Editing a minibinder against a PUB domain-containing protein

A phenylalanine in a loop is the most distinctive residue of this site, which also includes a proline, a lysine and parts of the neighbouring helices. The target is a PUB domain-containing protein from Chlamydomonadales, and the sequence may be just one domain of it. All the structures and binding outcomes here come from computational prediction, and none is measured.

Target sequence: MGYGGYVSAKLPPAKPSEVEAAVQAVKSMEAVEMIHKLVYNCAVQPKEDKYRKVRLANPKVKAILGDTPGAVDAMTALGWSLEEADGEPVLVVPAGKFLNMQQVRVVEAARDKLAKELKDAQRHNNASSLLA

Starting binder, 81 residues: SLEEREIKEVEELMKNVGKDDKYQFSFFIDAIRNGKELEAVKKFLLDEYRYFLKTDGGDEDRRRIYEILIRLFKRKIREQQ

In silico complex, binder last:
Amino acid sequence: MGYGGYVSAKLPPAKPSEVEAAVQAVKSMEAVEMIHKLVYNCAVQPKEDKYRKVRLANPKVKAILGDTPGAVDAMTALGWSLEEADGEPVLVVPAGKFLNMQQVRVVEAARDKLAKELKDAQRHNNASSLLA
Amino acid sequence: SLEEREIKEVEELMKNVGKDDKYQFSFFIDAIRNGKELEAVKKFLLDEYRYFLKTDGGDEDRRRIYEILIRLFKRKIREQQ
């Protein structure tokens, strides 16, 4: 029998990277989309401070990221540092650090995985409701 | 100067690339001109070049731009040492 891909098939799969796992733990589509917008614009527009410095006290940011389990941790795994400015929590990409397109694609893959998970969960809920 | 000629060549090639690539390449040009954080920005440039090679390496305009920019950074850093 042909066994072309063979050795890696008999070994355990490689674990997701720590960054990939941190982003995948975020289970709000709205939060993942905001994380994507931030990482994408940091990679494409590295001089724009508004993507590099994110105020968690901002009401929209708090509601979408601050109040979402795992979202701040995902941001720190991607390269933001949690700091304090004027008594407020702030996520900052430090000077001399840059985010890149490979990190953007990791977030895009996590977004796509979550979208599939939510669609599958809705299908399951619909079937369970009918059978009840 | 050689630097100015190479920057002009990059700017001409940039006419053929998408808006997001234009933003990034302009950032690299600005870093060459201001001479700040050159080692950190070169690392970023090389990371983007490696990713480009894996994903879109057949795009000759972007490939040429990356090659010129990498040479510019290497020379500028050497001149500051």

On the binder's helix 2, Asp20, Tyr23 and Gln24 gather around target Val44, Phe27 rests on target Pro46 and Phe98, and Asp30 pairs with target Lys47. On helix 3, Ala40, Val41, Phe44, Glu48 and Tyr51 follow the target from Gly96 to Arg105.

1. When you put Lys42Leu into the binder, predicted affinity for the target rises. Neither side chain at this helix 3 position keeps a contact with the target, so the interface doesn't explain the gain. Leucine may help the binder's own fold. The edit is carried forward.

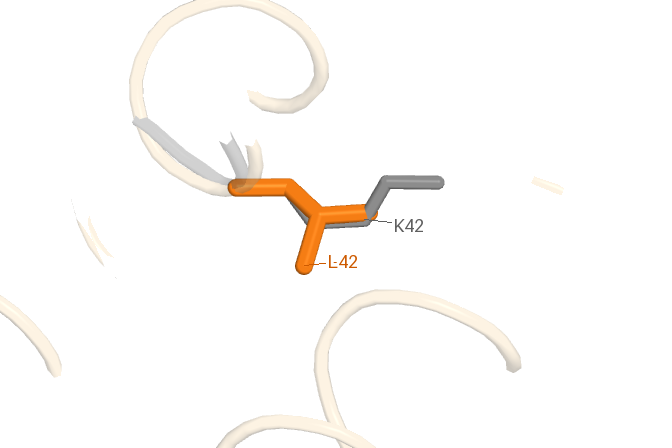
Lys42Leu, overlaid on the new pose, with the old side chain gray and the new one orange; target residues, blue in close-ups, are too distant to appear. Each close-up shows one of several predicted models, with close polar atoms joined by dashes; some don't hold up in repeat predictions, and the text doesn't count them.

2. In the Glu48Lys variant, the modelled bond with the target is weaker than in the best design so far. Glu48, on helix 3, lies against target Asn100 and Met101 and hydrogen-bonds to the Met101 backbone. Lysine instead bonds to the backbone of target Ala43 and touches Val44, with the binder in a different pose. A likely reason is that lysine cannot accept a hydrogen bond from a backbone NH.

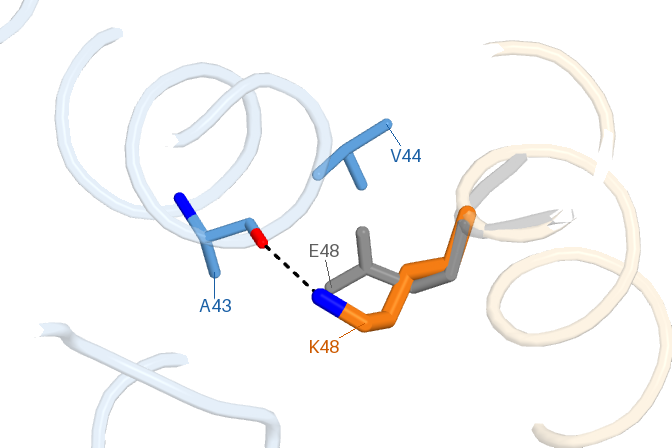
Glu48Lys with target Ala43 and Val44, the old binder overlaid on the new pose.

3. Glu37Met/Glu48Ala seems to diminish predicted affinity sharply, and the binder can no longer be placed reliably. Glu37, in a binder loop, only grazes target Ala95, Gly96 and Phe98 in the best design so far. Losing the hydrogen bond from Glu48 to target Met101 therefore looks the likelier cause, though the edits aren't separated.

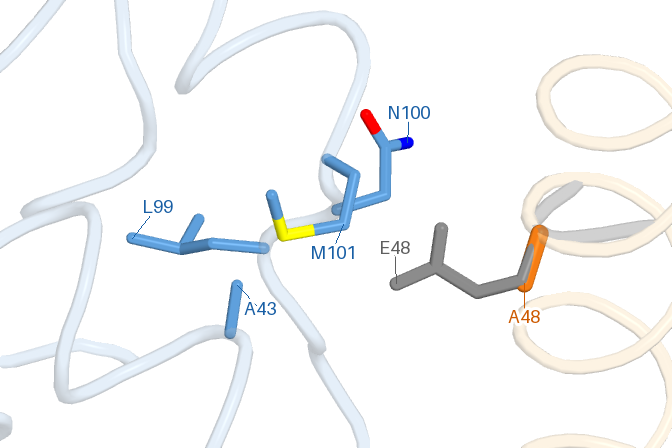
Glu48Ala on the earlier pose, with target Ala43, Leu99, Asn100 and Met101.

4. With Asp20Gln/Glu37Lys/Glu48Gln/Arg50Leu in the binder, computed affinity falls steeply, and no dependable pose emerges. Beforehand, Asp20 hydrogen-bonds to target Tyr40 and Glu48 to target Met101, while Glu37 makes little contact and Arg50 none that lasts. Neutral amides may be poorer acceptors than the carboxylates they replace, but no single edit can be blamed.

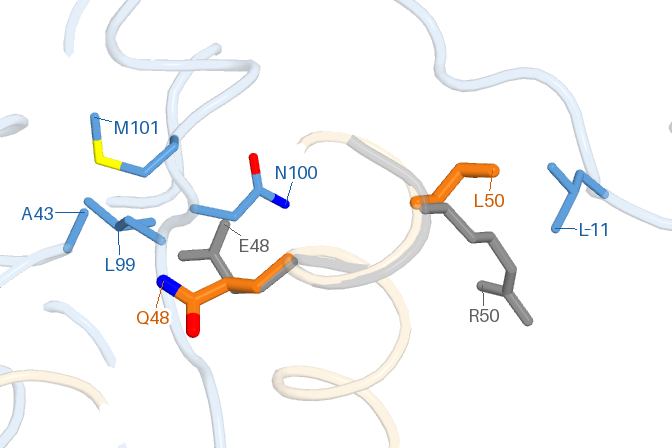
Glu48Gln/Arg50Leu on the earlier pose, with target residues including Ala43, Asn100 and Met101.

5. In the Asp20Glu/Lys74Glu variant, binding is predicted to be weaker than in the best design so far. Glu20 keeps aspartate's hydrogen bond to target Tyr40 and its contact with Tyr40 and Val44, and binder position 74, on helix 4, stays off the interface. Elsewhere, binder Glu48 stops resting against target Met101, which may account for the drop. Either edit could be responsible.

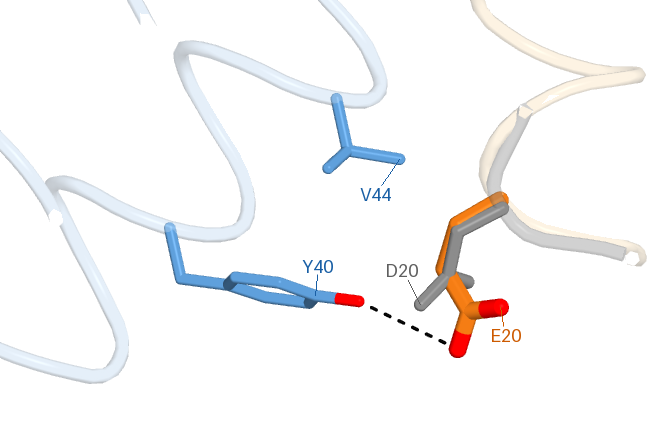
Asp20Glu beside target Tyr40 and Val44.

6. Phe44Leu seems to diminish modelled affinity greatly. The ring of this helix 3 residue nestles among target Pro46, Phe98 and Asn100, and with leucine the binder finds no convincing placement. Since the edit comes alone, hydrophobicity is apparently not enough here. A flat ring probably fits against proline and phenylalanine in a way that a branched side chain cannot.

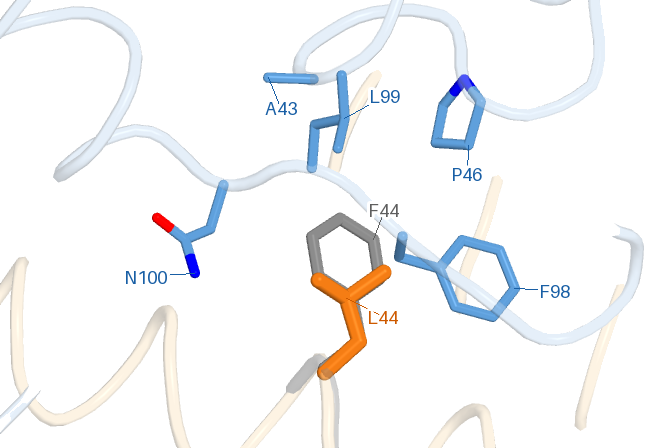
Phe44Leu on the earlier pose, with target residues including Pro46, Phe98 and Asn100.

7. When you put Asp20Glu/Lys43Glu/Asp47Glu/Arg50Asn into the binder, expected affinity rises. Glu20 keeps the contacts with target Tyr40 and Val44 and adds a salt bridge to Arg105. On helix 3, Glu47 hydrogen-bonds to target Asn100, which aspartate only brushes. Binder position 43 stays out of contact, and Asn50 just reaches target Gly4. Glutamate's extra length plausibly allows the new bonds, but Asp20Glu forms no such bridge in design 5, so the credit stays with the group. All four edits are carried forward.

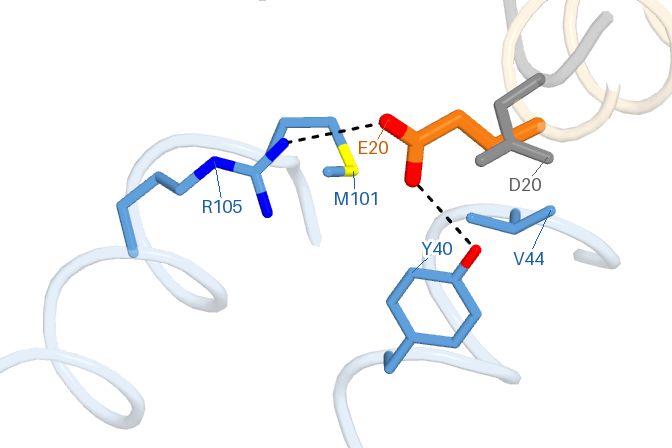
Asp20Glu with target Tyr40, Val44, Met101 and Arg105.

8. In the Gln24Lys variant, the computed bond with the target is far weaker than in the best design so far. Gln24, on helix 2, hydrogen-bonds to the backbone of target Ala43 and leans on Val44, whereas lysine merely skims Val44 and Met101. Binder Glu20 also loses its salt bridge, and Tyr23 its contact with target Val44. This suggests that the amide helps seat the whole helix.

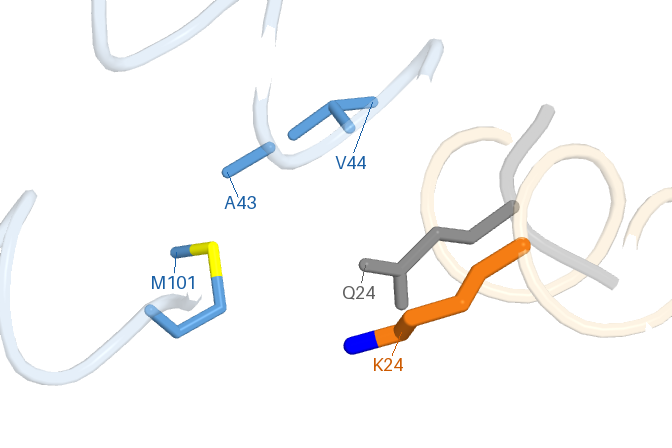
Gln24Lys with target Ala43, Val44 and Met101.

9. Tyr23Arg/Gln24Leu/Glu37His/Val41Leu seems to cut predicted affinity severely, leaving the pose uncertain. Leucine cannot make the hydrogen bond from Gln24 to target Ala43. The edits also replace the side chains covering target Val44 (binder Tyr23) and target Phe98 (binder Val41), so there are several possible causes.

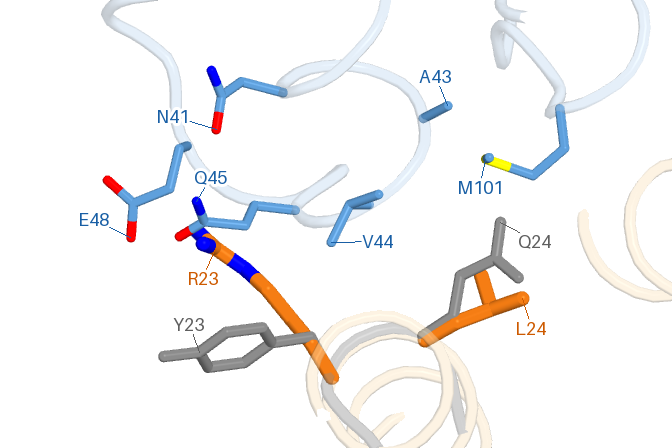
Tyr23Arg/Gln24Leu on the earlier pose, with target residues including Ala43, Val44 and Met101.

10. Put Tyr23Arg/Glu37Val/Glu47Val/Tyr51Glu into the binder and modelled affinity falls a long way, with no trustworthy pose. Tyr51, on helix 3, spreads across target Met101, Gln102 and Arg105, a surface that glutamate probably covers poorly. Valine also cannot keep the hydrogen bond from Glu47 to target Asn100, and the Tyr23 ring is gone, so the loss may be shared.

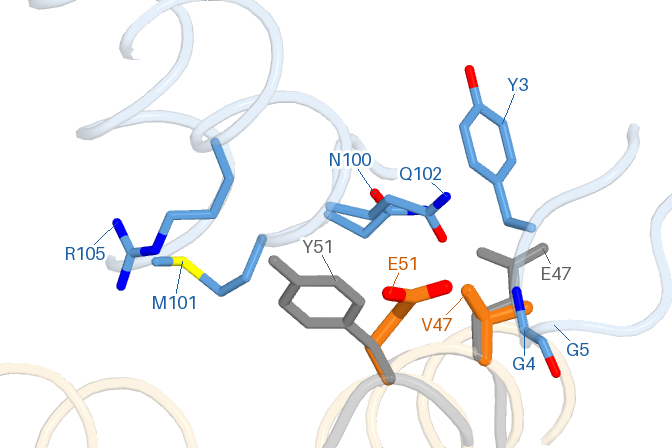
Glu47Val/Tyr51Glu on the earlier pose, with target residues including Asn100, Met101, Gln102 and Arg105.

11. In the Glu20Ala/Glu37Ala/Phe44Leu/Lys54Glu variant, predicted binding is much weaker than in the best design so far, and the binder's position is unresolved. Phe44Leu could be enough, given design 6. Alanine also removes the carboxylate that links binder Glu20 to target Tyr40 and Arg105. Glu37 and Lys54 have little or no contact to lose.

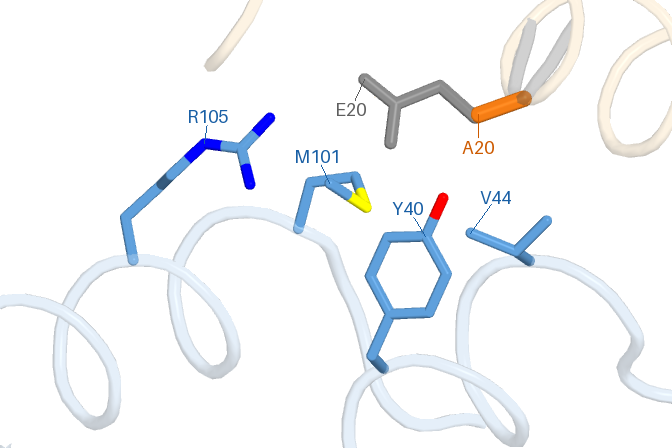
Glu20Ala on the earlier pose, with target Tyr40, Val44, Met101 and Arg105.

12. Phe44Ala/Tyr51Asp seems to diminish computed affinity drastically, and no reliable complex results. Helix 3 gives up the ring against target Pro46, Phe98 and Asn100 along with the ring against Met101, Gln102 and Arg105. Alanine and aspartate are presumably too small to cover those patches.

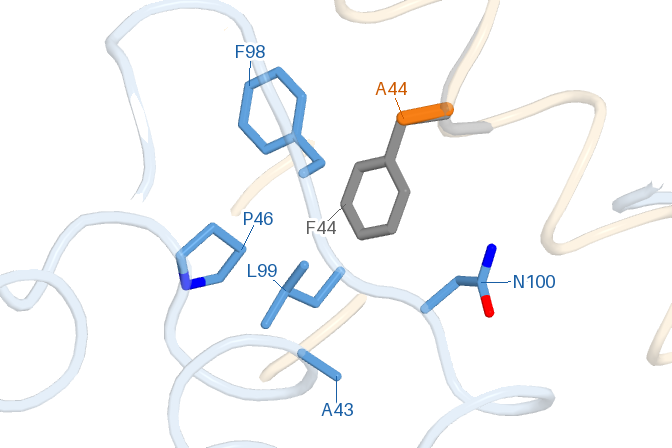
Phe44Ala on the earlier pose, with target residues including Pro46, Phe98 and Asn100.

13. When you put Ala40Asp/Tyr51Leu into the binder, predicted affinity falls sharply. On helix 3, Asp40 sits against target Gly96, where alanine only grazes Gly96 and Phe98. Leu51 keeps target Met101 but loses Gln102 and Arg105. The cost could come from that smaller footprint, from putting a charge beside the target's loop, or from both.

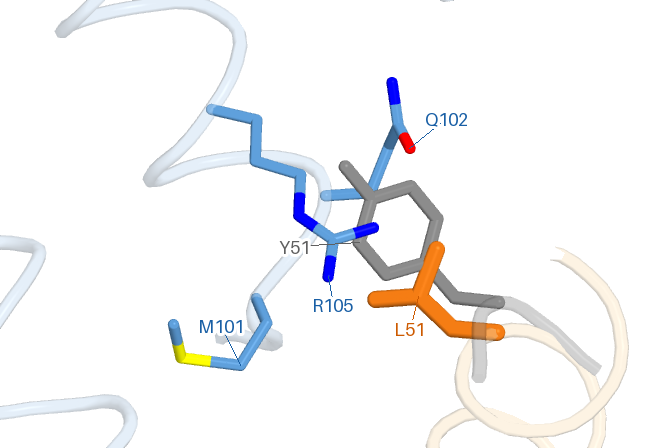
Tyr51Leu with target Met101, Gln102 and Arg105.

14. In the Gln24Trp/Lys54Tyr variant, the bond with the target is expected to be far weaker than in the best design so far, and no clear pose appears. Lys54, on helix 3, has no lasting target contact, so suspicion falls on position 24. Tryptophan is probably too bulky for the spot where glutamine meets the backbone of target Ala43.

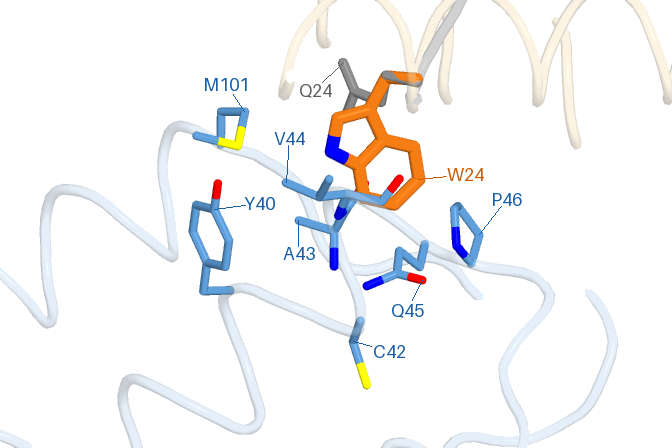
Gln24Trp on the earlier pose, with target residues including Ala43, Val44 and Pro46.

15. Phe44His seems to leave predicted affinity about intact. Histidine stays against target Phe98 and Asn100 but loses Pro46, and the pose shifts. Binder Gln24 gains contact with target Met101, while Phe27 leaves target Lys47 and Glu47 loses its hydrogen bond to target Asn100. Set beside the leucine result, this suggests that a flat aromatic shape matters more here than hydrophobicity. With no clear gain, Phe44 stays.

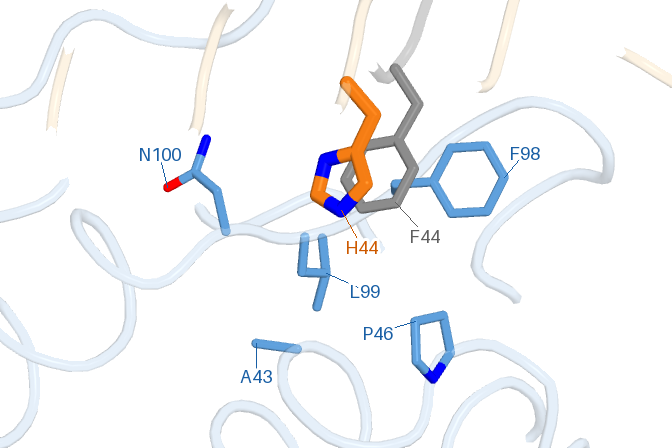
Phe44His with target Ala43, Pro46, Phe98, Leu99 and Asn100.

16. With Asp30Arg/Lys54His in the binder, computed affinity falls. Asp30, on helix 2, forms a salt bridge with target Lys47, while arginine shares the lysine's charge and holds no contact. Binder position 54 is off the interface before and after, making the lost charge pair the likelier explanation.

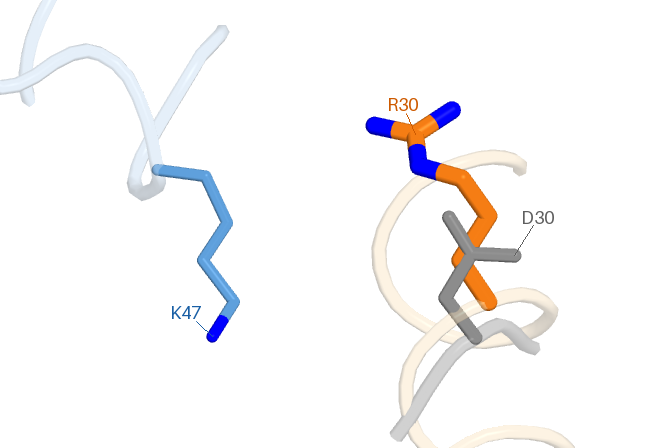
Asp30Arg with target Lys47.

17. In the Glu37Leu/Val41Ala variant, modelled binding is much weaker than in the best design so far. Binder position 37 remains at the fringe, but Ala41 scarcely reaches target Phe98, which valine sits against. Binder Glu20 also loses its bridge to target Arg105, and Phe27 its contact with target Lys47. A gap beside Phe98 may loosen the wider interface, though Val41Ala isn't tested alone.

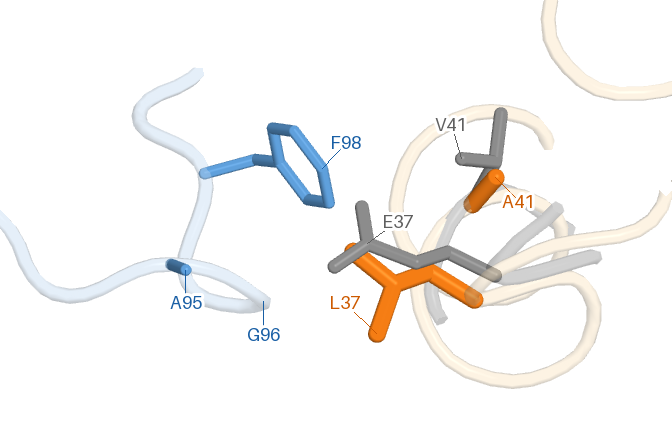
Glu37Leu/Val41Ala with target Ala95, Gly96 and Phe98.

18. Tyr23Gly/Gly57Pro seems to enhance predicted affinity. The contacts don't explain it: Gly23, on helix 2, gives up most of tyrosine's contact with target Val44, and binder position 57 has no stable contact either way. Proline might stiffen the loop it sits in, but neither edit is isolated. Both are kept.

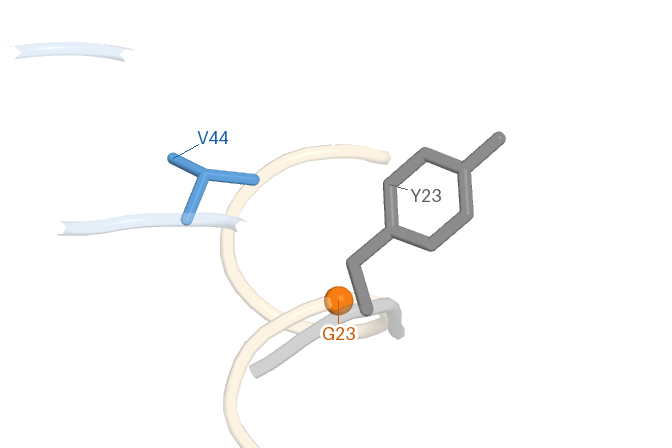
Tyr23Gly with target Val44.

Design 18 is the best overall, with predicted binding far better than at the start. It carries Asp20Glu/Tyr23Gly/Lys42Leu/Lys43Glu/Asp47Glu/Arg50Asn/Gly57Pro.

Final binder: SLEEREIKEVEELMKNVGKEDKGQFSFFIDAIRNGKELEAVLEFLLEEYNYFLKTDPGDEDRRRIYEILIRLFKRKIREQQ

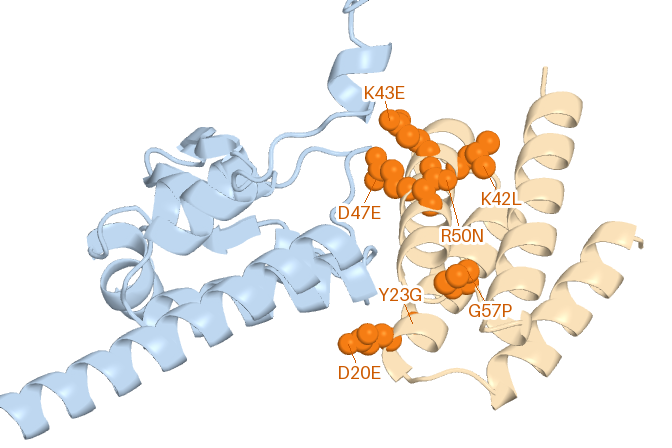
The final complex, with the target pale blue, the binder pale orange and the side chains that differ from the start as orange spheres.

So what does this target want? The predictions favor close, mostly nonpolar cover for its Pro46 and Phe98, supplied by binder Phe27, Val41 and Phe44, with Ala40 against target Gly96. Position 44 appears to need a flat ring, either phenylalanine or histidine, while Phe27 is never edited and is supported only by its contacts. Tyrosine is favored at binder position 51, across target Met101, Gln102 and Arg105, although its replacements all come with other edits.

Around that core, the predictions favor polar side chains that reach specific partners. Binder Gln24 and Glu48 hydrogen-bond to the target backbone at Ala43 and Met101. Binder Glu20 and Asp30 pair with target Arg105 and Lys47, and binder Glu47 reaches target Asn100. A large side chain at binder position 23 looks dispensable, and positions away from the interface can help, as Lys42Leu suggests.

On the binder, the predictions argue most directly against lysine at 24 or 48 and leucine at 44. From combined edits, they also disfavor a bulky ring at 24, a positive charge at 30, and smaller side chains at 41 or 51.